Engineer: The target is a MazG-like NTP pyrophosphohydrolase domain-containing protein from Virgisporangium: MSETEGAIRTIAERVRTRHADDRTCLDTQILCLAEEVGEAIQAYRRATGRARQPATWESVAEELADIVIVTRVTAELAGIDLDTAIKRKLAAIEARGGV

The starting design is an 81-residue minibinder: NGKKLNDEETDKLFASILKDVKKGLKQVLDLDTEIIENEDKMSPEEFEEKVSKLDDLHDEYQEIISRGKDELIAARSPSNQ

Co-folded model of the target and the binder:
Amino acid sequence: MSETEGAIRTIAERVRTRHADDRTCLDTQILCLAEEVGEAIQAYRRATGRARQPATWESVAEELADIVIVTRVTAELAGIDLDTAIKRKLAAIEARGGV
Amino acid sequence: NGKKLNDEETDKLFASILKDVKKGLKQVLDLDTEIIENEDKMSPEEFEEKVSKLDDLHDEYQEIISRGKDELIAARSPSNQ
């Protein structure tokens, strides 16, 4: 198990223990994903001059990383093999000649 | 109040939260699109007014999510002892 996979599993276990049941845990994680998308949009607006406060492209990279982390934690909690799902999706994209 | 929602009631609450989240995000994206498409034609004052409104809409979106998470957690938490 990679160091990153171990860290994701640890975060997922902490998240699981904060909720009364799996249904609420997963529902809340979907809202966390929506939250991180909002943060990425805001960081992008700041980096491109469409917000009151400026930001750097480093801030955009950090919010994109947060989206990936929340996605991987959510997949762990849901019992989804995300790496396999990504590989299958990429194969489908390649088979149709692109995005 | 201090009673846990059952699964069916929780699903209705979650659906209501998602509807609000969708509406909030649409408002943000619609205004951002308007700014992008019309930026060349805006005065500096009009641009700042639109950007300020967009910041406010973004804050509303995040507040909808924050409240929704709190509502779900509260709906399924054991009663305080």
């Amino acid at each position: 198990m990679s160091e990153t996979e171990g860290a994701i599993r640890t975060i997922a276990e902490r998240v699981r223990t904060r909720h009364a049941d799996d249904r609420t845990c997963l529902d809340t994680q979907i809202l966390c994903l929506a939250e991180e998308v909002g943060e990425a949009i805001q960081a992008y607006r700041r980096a491109t001059g469409r917000a009151r406060q400026p930001a750097t492209w480093e801030s955009v990279a950090e919010e994109l990383a947060d989206i990936v982390i929340v996605t991987r934690v959510t997949a762990e909690l849901a019992g989804i093999d995300l790496d396999t799902a990504i590989k299958r999706k990429l194969a489908a994209i390649e088979a149709r000649g692109g995005v | 109040n201090g009673k846990k929602l059952n699964d069916e009631e929780t699903d209705k609450l979650f659906a209501s939260i998602l509807k609000d989240v969708k509406k909030g995000l649409k408002q943000v994206l619609d205004l951002d699109t308007e700014i992008i498409e019309n930026e060349d034609k805006m005065s500096p004052e009009e641009f700042e007014e639109k950007v300020s409104k967009l910041d406010d809409l973004h804050d509303e979106y995040q507040e909808i999510i924050s409240r929704g998470k709190d509502e779900l957690i509260a709906a399924r938490s054991p009663s305080n002892q």

Where do they meet?

Analyst: Two binder helices lie against a largely helical site. Target I30, L31 and A34 form a nonpolar patch among acidic D27, E35 and E39. Target D21 and R23 sit at one end, R45, R50 and R52 at the other. All structures and shifts in binding here are computed, not measured.

Engineer: In the binder's second helix, V51 rests against target R50 and A51, and I65 against target L31, A34 and E35. Predict the consequence of V51I+I65K for engagement.

Analyst: Probably far weaker engagement, so the starting design remains the current lead. No reliable binding arrangement emerges. Burying lysine's charge against the nonpolar patch may be costly, though the two changes aren't separated.

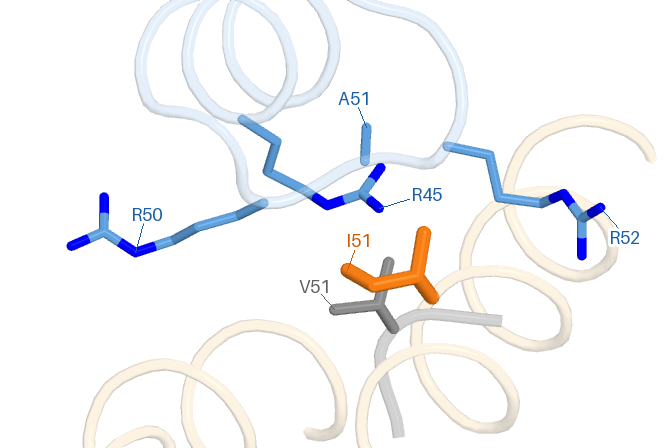
V51I near target R45, R50, A51 and R52, with the old side chain gray, the new one orange and target residues blue. Only one of the repeated predictions is pictured each time, with dashes for its possible hydrogen bonds; some don't hold up in repeat predictions, and the text doesn't count them.

Engineer: First-helix L29 grazes target I41. Second-helix R76 forms a salt bridge with target D21 and lies by R23 and T24. If L29I+R76K were the only difference, would binding remain the same?

Analyst: No, it is predicted to fall sharply, and the binder cannot be placed with confidence. Lysine keeps the charge and isoleucine the nonpolar character, so reach or shape may matter at either position.

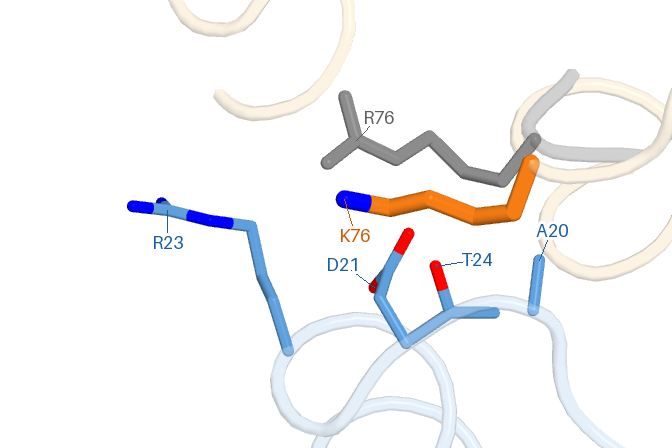
R76K, overlaid on the earlier design's pose, near target A20, D21, R23 and T24.

Engineer: First-helix D11 pairs with target R23 but sits near target D27, another acid. Explain what D11T does to binding.

Analyst: It enhances predicted binding and enters the current lead. T11 hydrogen-bonds to target R23, although binder D7 loses its salt bridge there. Neutral threonine plausibly relieves the repulsion while preserving a polar contact.

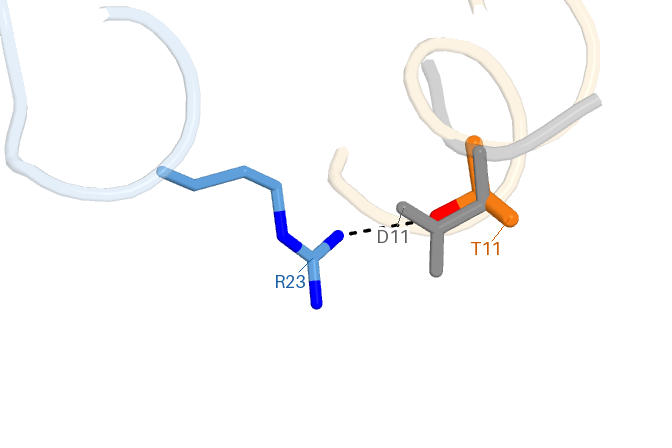
D11T beside target R23.

Engineer: First-helix I17 touches target L31, and binder V51 touches target R50 and A51. Predict the consequence of I17T+V51T.

Analyst: Probably weaker engagement, so neither stays. Both threonines keep those partners, but binder S52 loses its hydrogen bond to target R52. Hydroxyls may suit these packing positions less than hydrocarbon does.

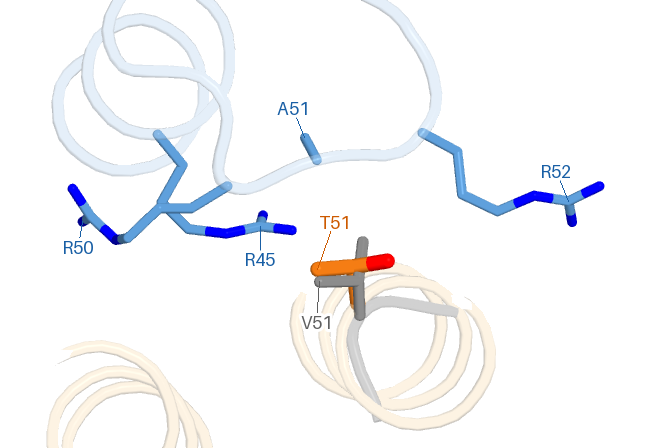
V51T among target R45, R50, A51 and R52.

Engineer: First-helix L25 only brushes target I41. With L25N alone, would binding remain the same?

Analyst: No, a large decrease is expected, with no dependable bound structure. So slight a contact hardly explains that. Leucine may support the binder's own core, where polar asparagine would fit poorly.

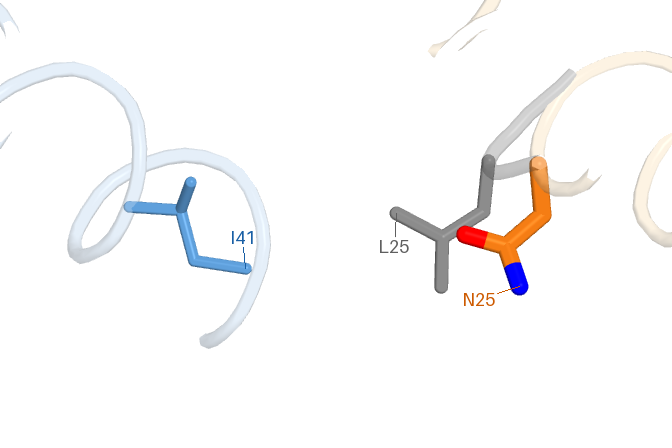
L25N near target I41.

Engineer: Second-helix F47 lightly touches target G49 and R50. Explain what F47L does.

Analyst: It greatly impairs modelled binding. L47 makes no lasting target contact, and binder D32 loses a salt bridge to target R50. The larger ring may hold this end of the binder in position.

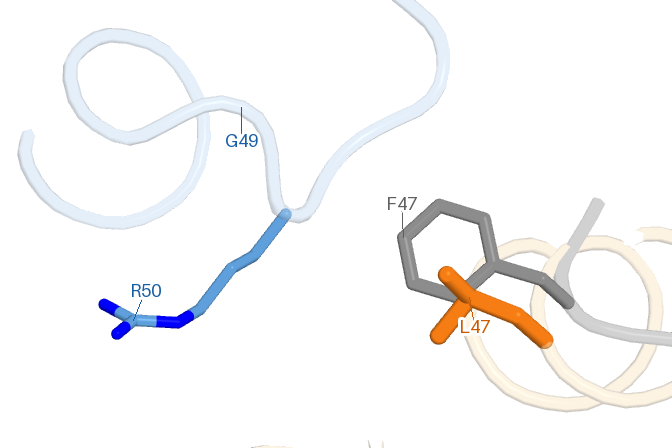
F47L near target G49 and R50.

Engineer: K4, in a binder loop, has no regular target partner, while second-helix S52 hydrogen-bonds to target R52. Predict the consequence of K4R+S52D.

Analyst: Probably stronger engagement, and both carry forward. R4 forms a salt bridge with target D21. D52 forms another with target R52, alongside a backbone hydrogen bond. Matching charges at either end of the site could explain the gain.

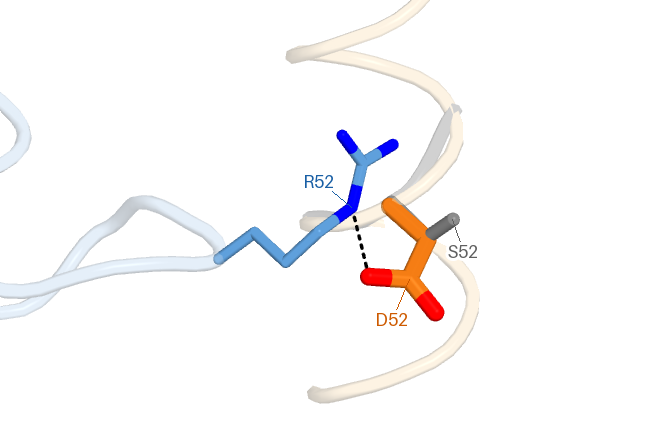
S52D beside target R52.

Engineer: Binder D52 now pairs with target R52, and second-helix H58 rests on target E39 and Q42. Would binding remain the same with D52S+H58N?

Analyst: No, it is predicted to decrease. S52 still hydrogen-bonds to target R52, and N58 bonds to target R45 and the G38 backbone, but binder Q62 loses its bond to target E39. The new bonds apparently don't repay the lost charge pairing and ring packing.

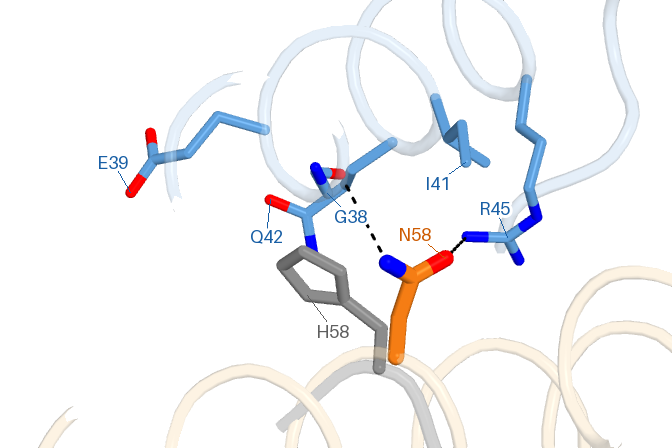
H58N among target G38, E39, I41, Q42 and R45.

Engineer: First-helix I36 leans on target R50. Second-helix Y61 covers target G38 and hydrogen-bonds to the target's A34 backbone. Explain what I36M+Y61F does.

Analyst: It severely impairs predicted binding. M36 and F61 retain the packing partners, but phenylalanine lacks the hydroxyl for that bond, and binder Q62 lets go of target E35. The hydroxyl may anchor this region, though methionine could also contribute to the loss.

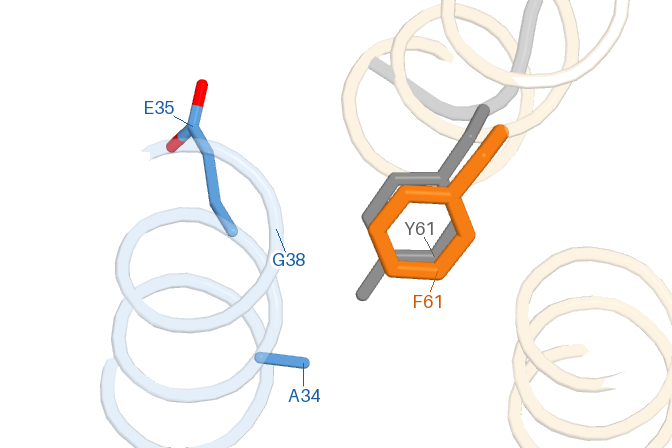
Y61F near target A34, E35 and G38.

Engineer: First-helix D7 now scarcely reaches target R23. Predict the consequence of D7R.

Analyst: Probably little change in engagement, so it isn't kept. R7 pairs with target D21, lies against R23 and hydrogen-bonds to T24. Meanwhile binder R4 loses target D21 and binder T11 loses target R23, so the new contacts seem merely to replace old ones.

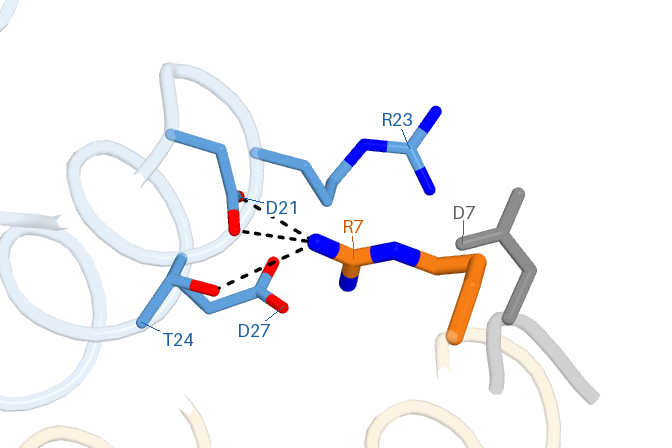
D7R among target D21, R23, T24 and D27.

Engineer: First-helix D40 has no persistent target contact. If D40G were the only difference, would binding remain the same?

Analyst: Yes, roughly, in the prediction, and the current lead stands. G40 makes no lasting contact either. Glycine often destabilizes helices, but this position seems tolerant.

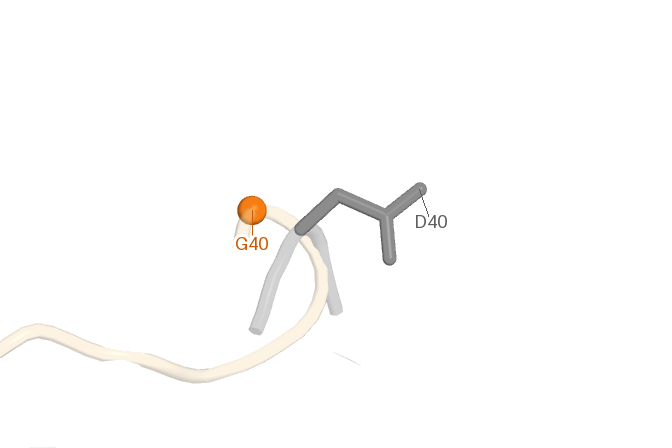
D40G, with no target residue close enough to draw.

Engineer: Neither first-helix T10 nor second-helix S66 consistently meets the target. Explain what T10M+S66A does.

Analyst: It enhances computed binding, and both join the current lead. M10 skims target R23 and T24, A66 stays out of contact, and binder D7 gains a backbone hydrogen bond to target R23. These contacts explain little. Both new residues favor helices, which may steady the binder.

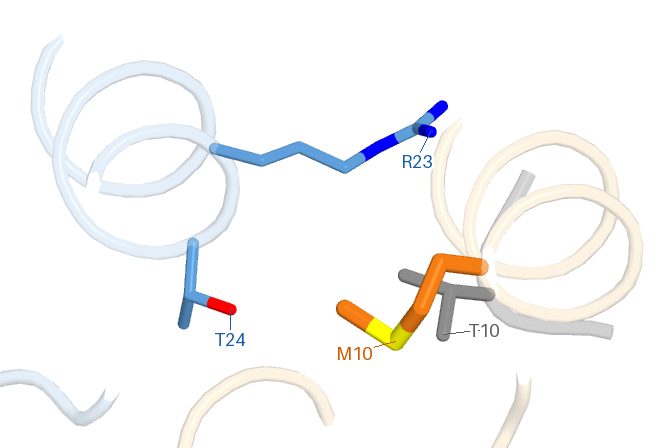
T10M near target R23 and T24.

Engineer: Second-helix D55 bridges target R45 and R52 and bonds to the latter's backbone. Binder R76 pairs with target D21. Predict the consequence of D55E+R76E.

Analyst: Probably much weaker engagement. E55 reaches target Q42, R45 and R46 but abandons R52. E76 hydrogen-bonds to target H19, A20 and T24, yet brings negative charge beside D21. Either the extra length or the charge reversal could be responsible.

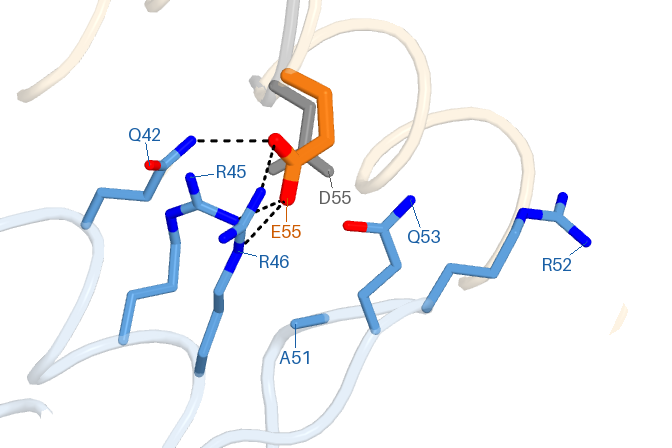
D55E among target Q42, R45, R46 and R52.

Engineer: Binder D55 holds those same arginines, and second-helix L72 rests against target D27. Would binding remain the same with D55Y+L72D?

Analyst: No, it is expected to drop steeply. Y55 contacts target R46 instead, forfeiting the salt bridges. D72 hydrogen-bonds to target T24 but sits close to acidic D27. As in the previous trial, a loosened hold on target R52 and added repulsion are both plausible causes.

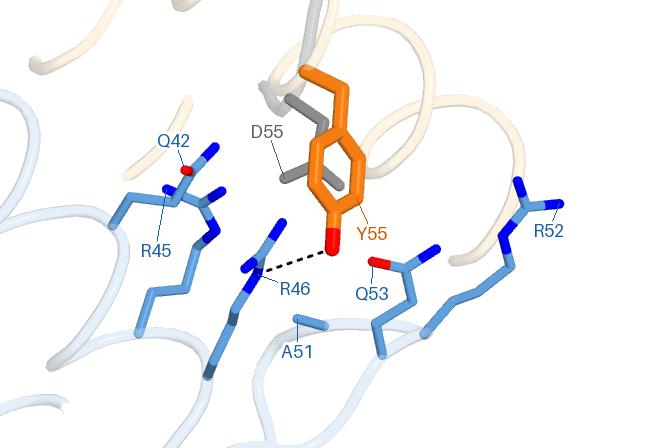
D55Y among target Q42, R45, R46 and R52.

Engineer: Second-helix L54 lies against target R45. Explain what L54T does.

Analyst: It enhances predicted binding and is kept. T54 still touches target R45, which gains a salt bridge from binder D32 and a backbone hydrogen bond from binder V51. Binder L29 settles against target I41, although binder R4 loses target D21. The smaller side chain may give target R45 room to reach polar partners.

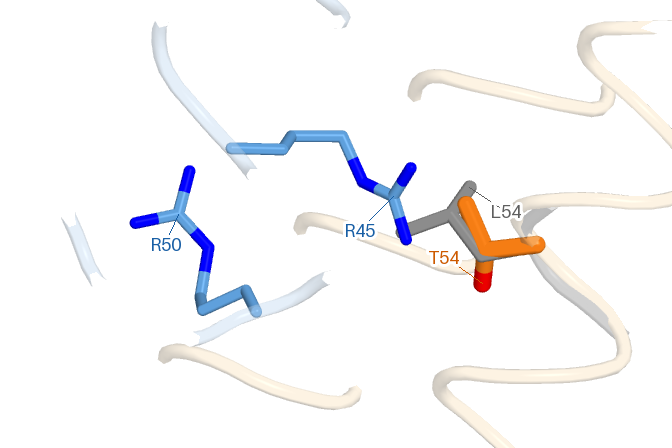
L54T near target R45 and R50.

Engineer: First-helix F14 covers target D27, I30 and L31. Binder Y61 touches target A34 and G38, with its hydrogen bond intact. Predict the consequence of F14R+Y61F.

Analyst: Probably far weaker engagement. R14 pairs with target D27, but leaves the nonpolar patch and approaches positive target R23. F61 touches target A34 without the hydrogen bond. Lost nonpolar cover, repulsion and the missing hydroxyl may all contribute.

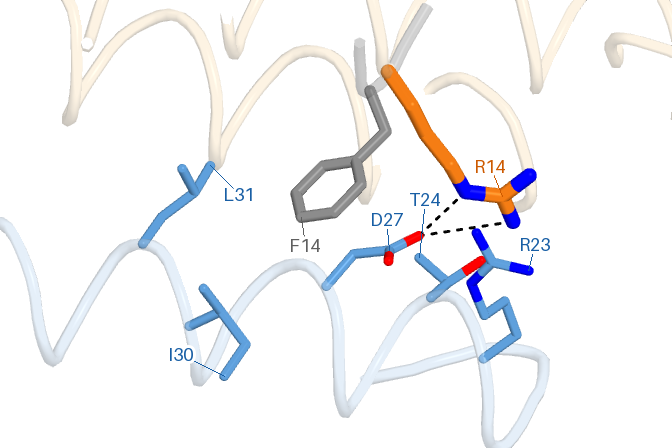
F14R among target R23, T24, D27, I30 and L31.

Engineer: Which design comes out best overall?

Analyst: The one carrying K4R+T10M+D11T+S52D+L54T+S66A, predicted to bind far better than the start, with a confidently modelled interface: NGKRLNDEEMTKLFASILKDVKKGLKQVLDLDTEIIENEDKMSPEEFEEKVDKTDDLHDEYQEIIARGKDELIAARSPSNQ

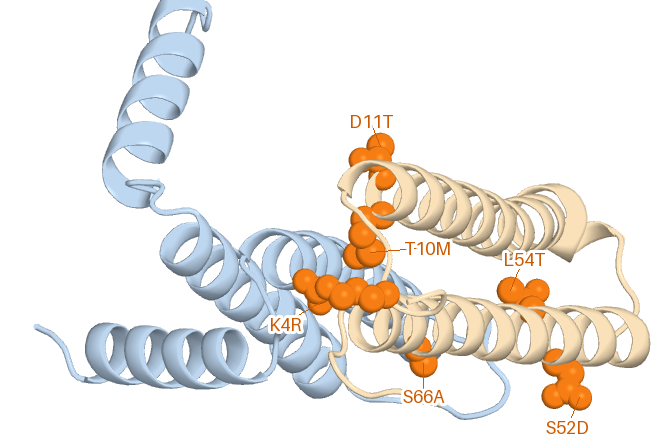
The whole final complex, with the target pale blue, the binder pale orange and side chains that differ from the start as orange spheres.

Engineer: What does this target want from a binder?

Analyst: The predictions favor nonpolar binder residues F14, I17 and I65 over the patch around target L31, with Y61 bonding to the target's backbone and H58 and Q62 alongside. At the arginine-rich end, they favor aspartates at binder positions 32, 52, 55 and 56, valine at 51 and a small threonine at 54. At the other end, they favor neutral T11 and positive R76 on the binder. Much of this rests on paired changes or contacts alone, and only D11T and L54T are isolated gains.

The predictions argue against charges on the nonpolar patch, acids beside target D21 or D27, and longer replacements for binder D55. They also favor keeping binder L25 and F47, which seem to matter greatly despite hardly meeting the target.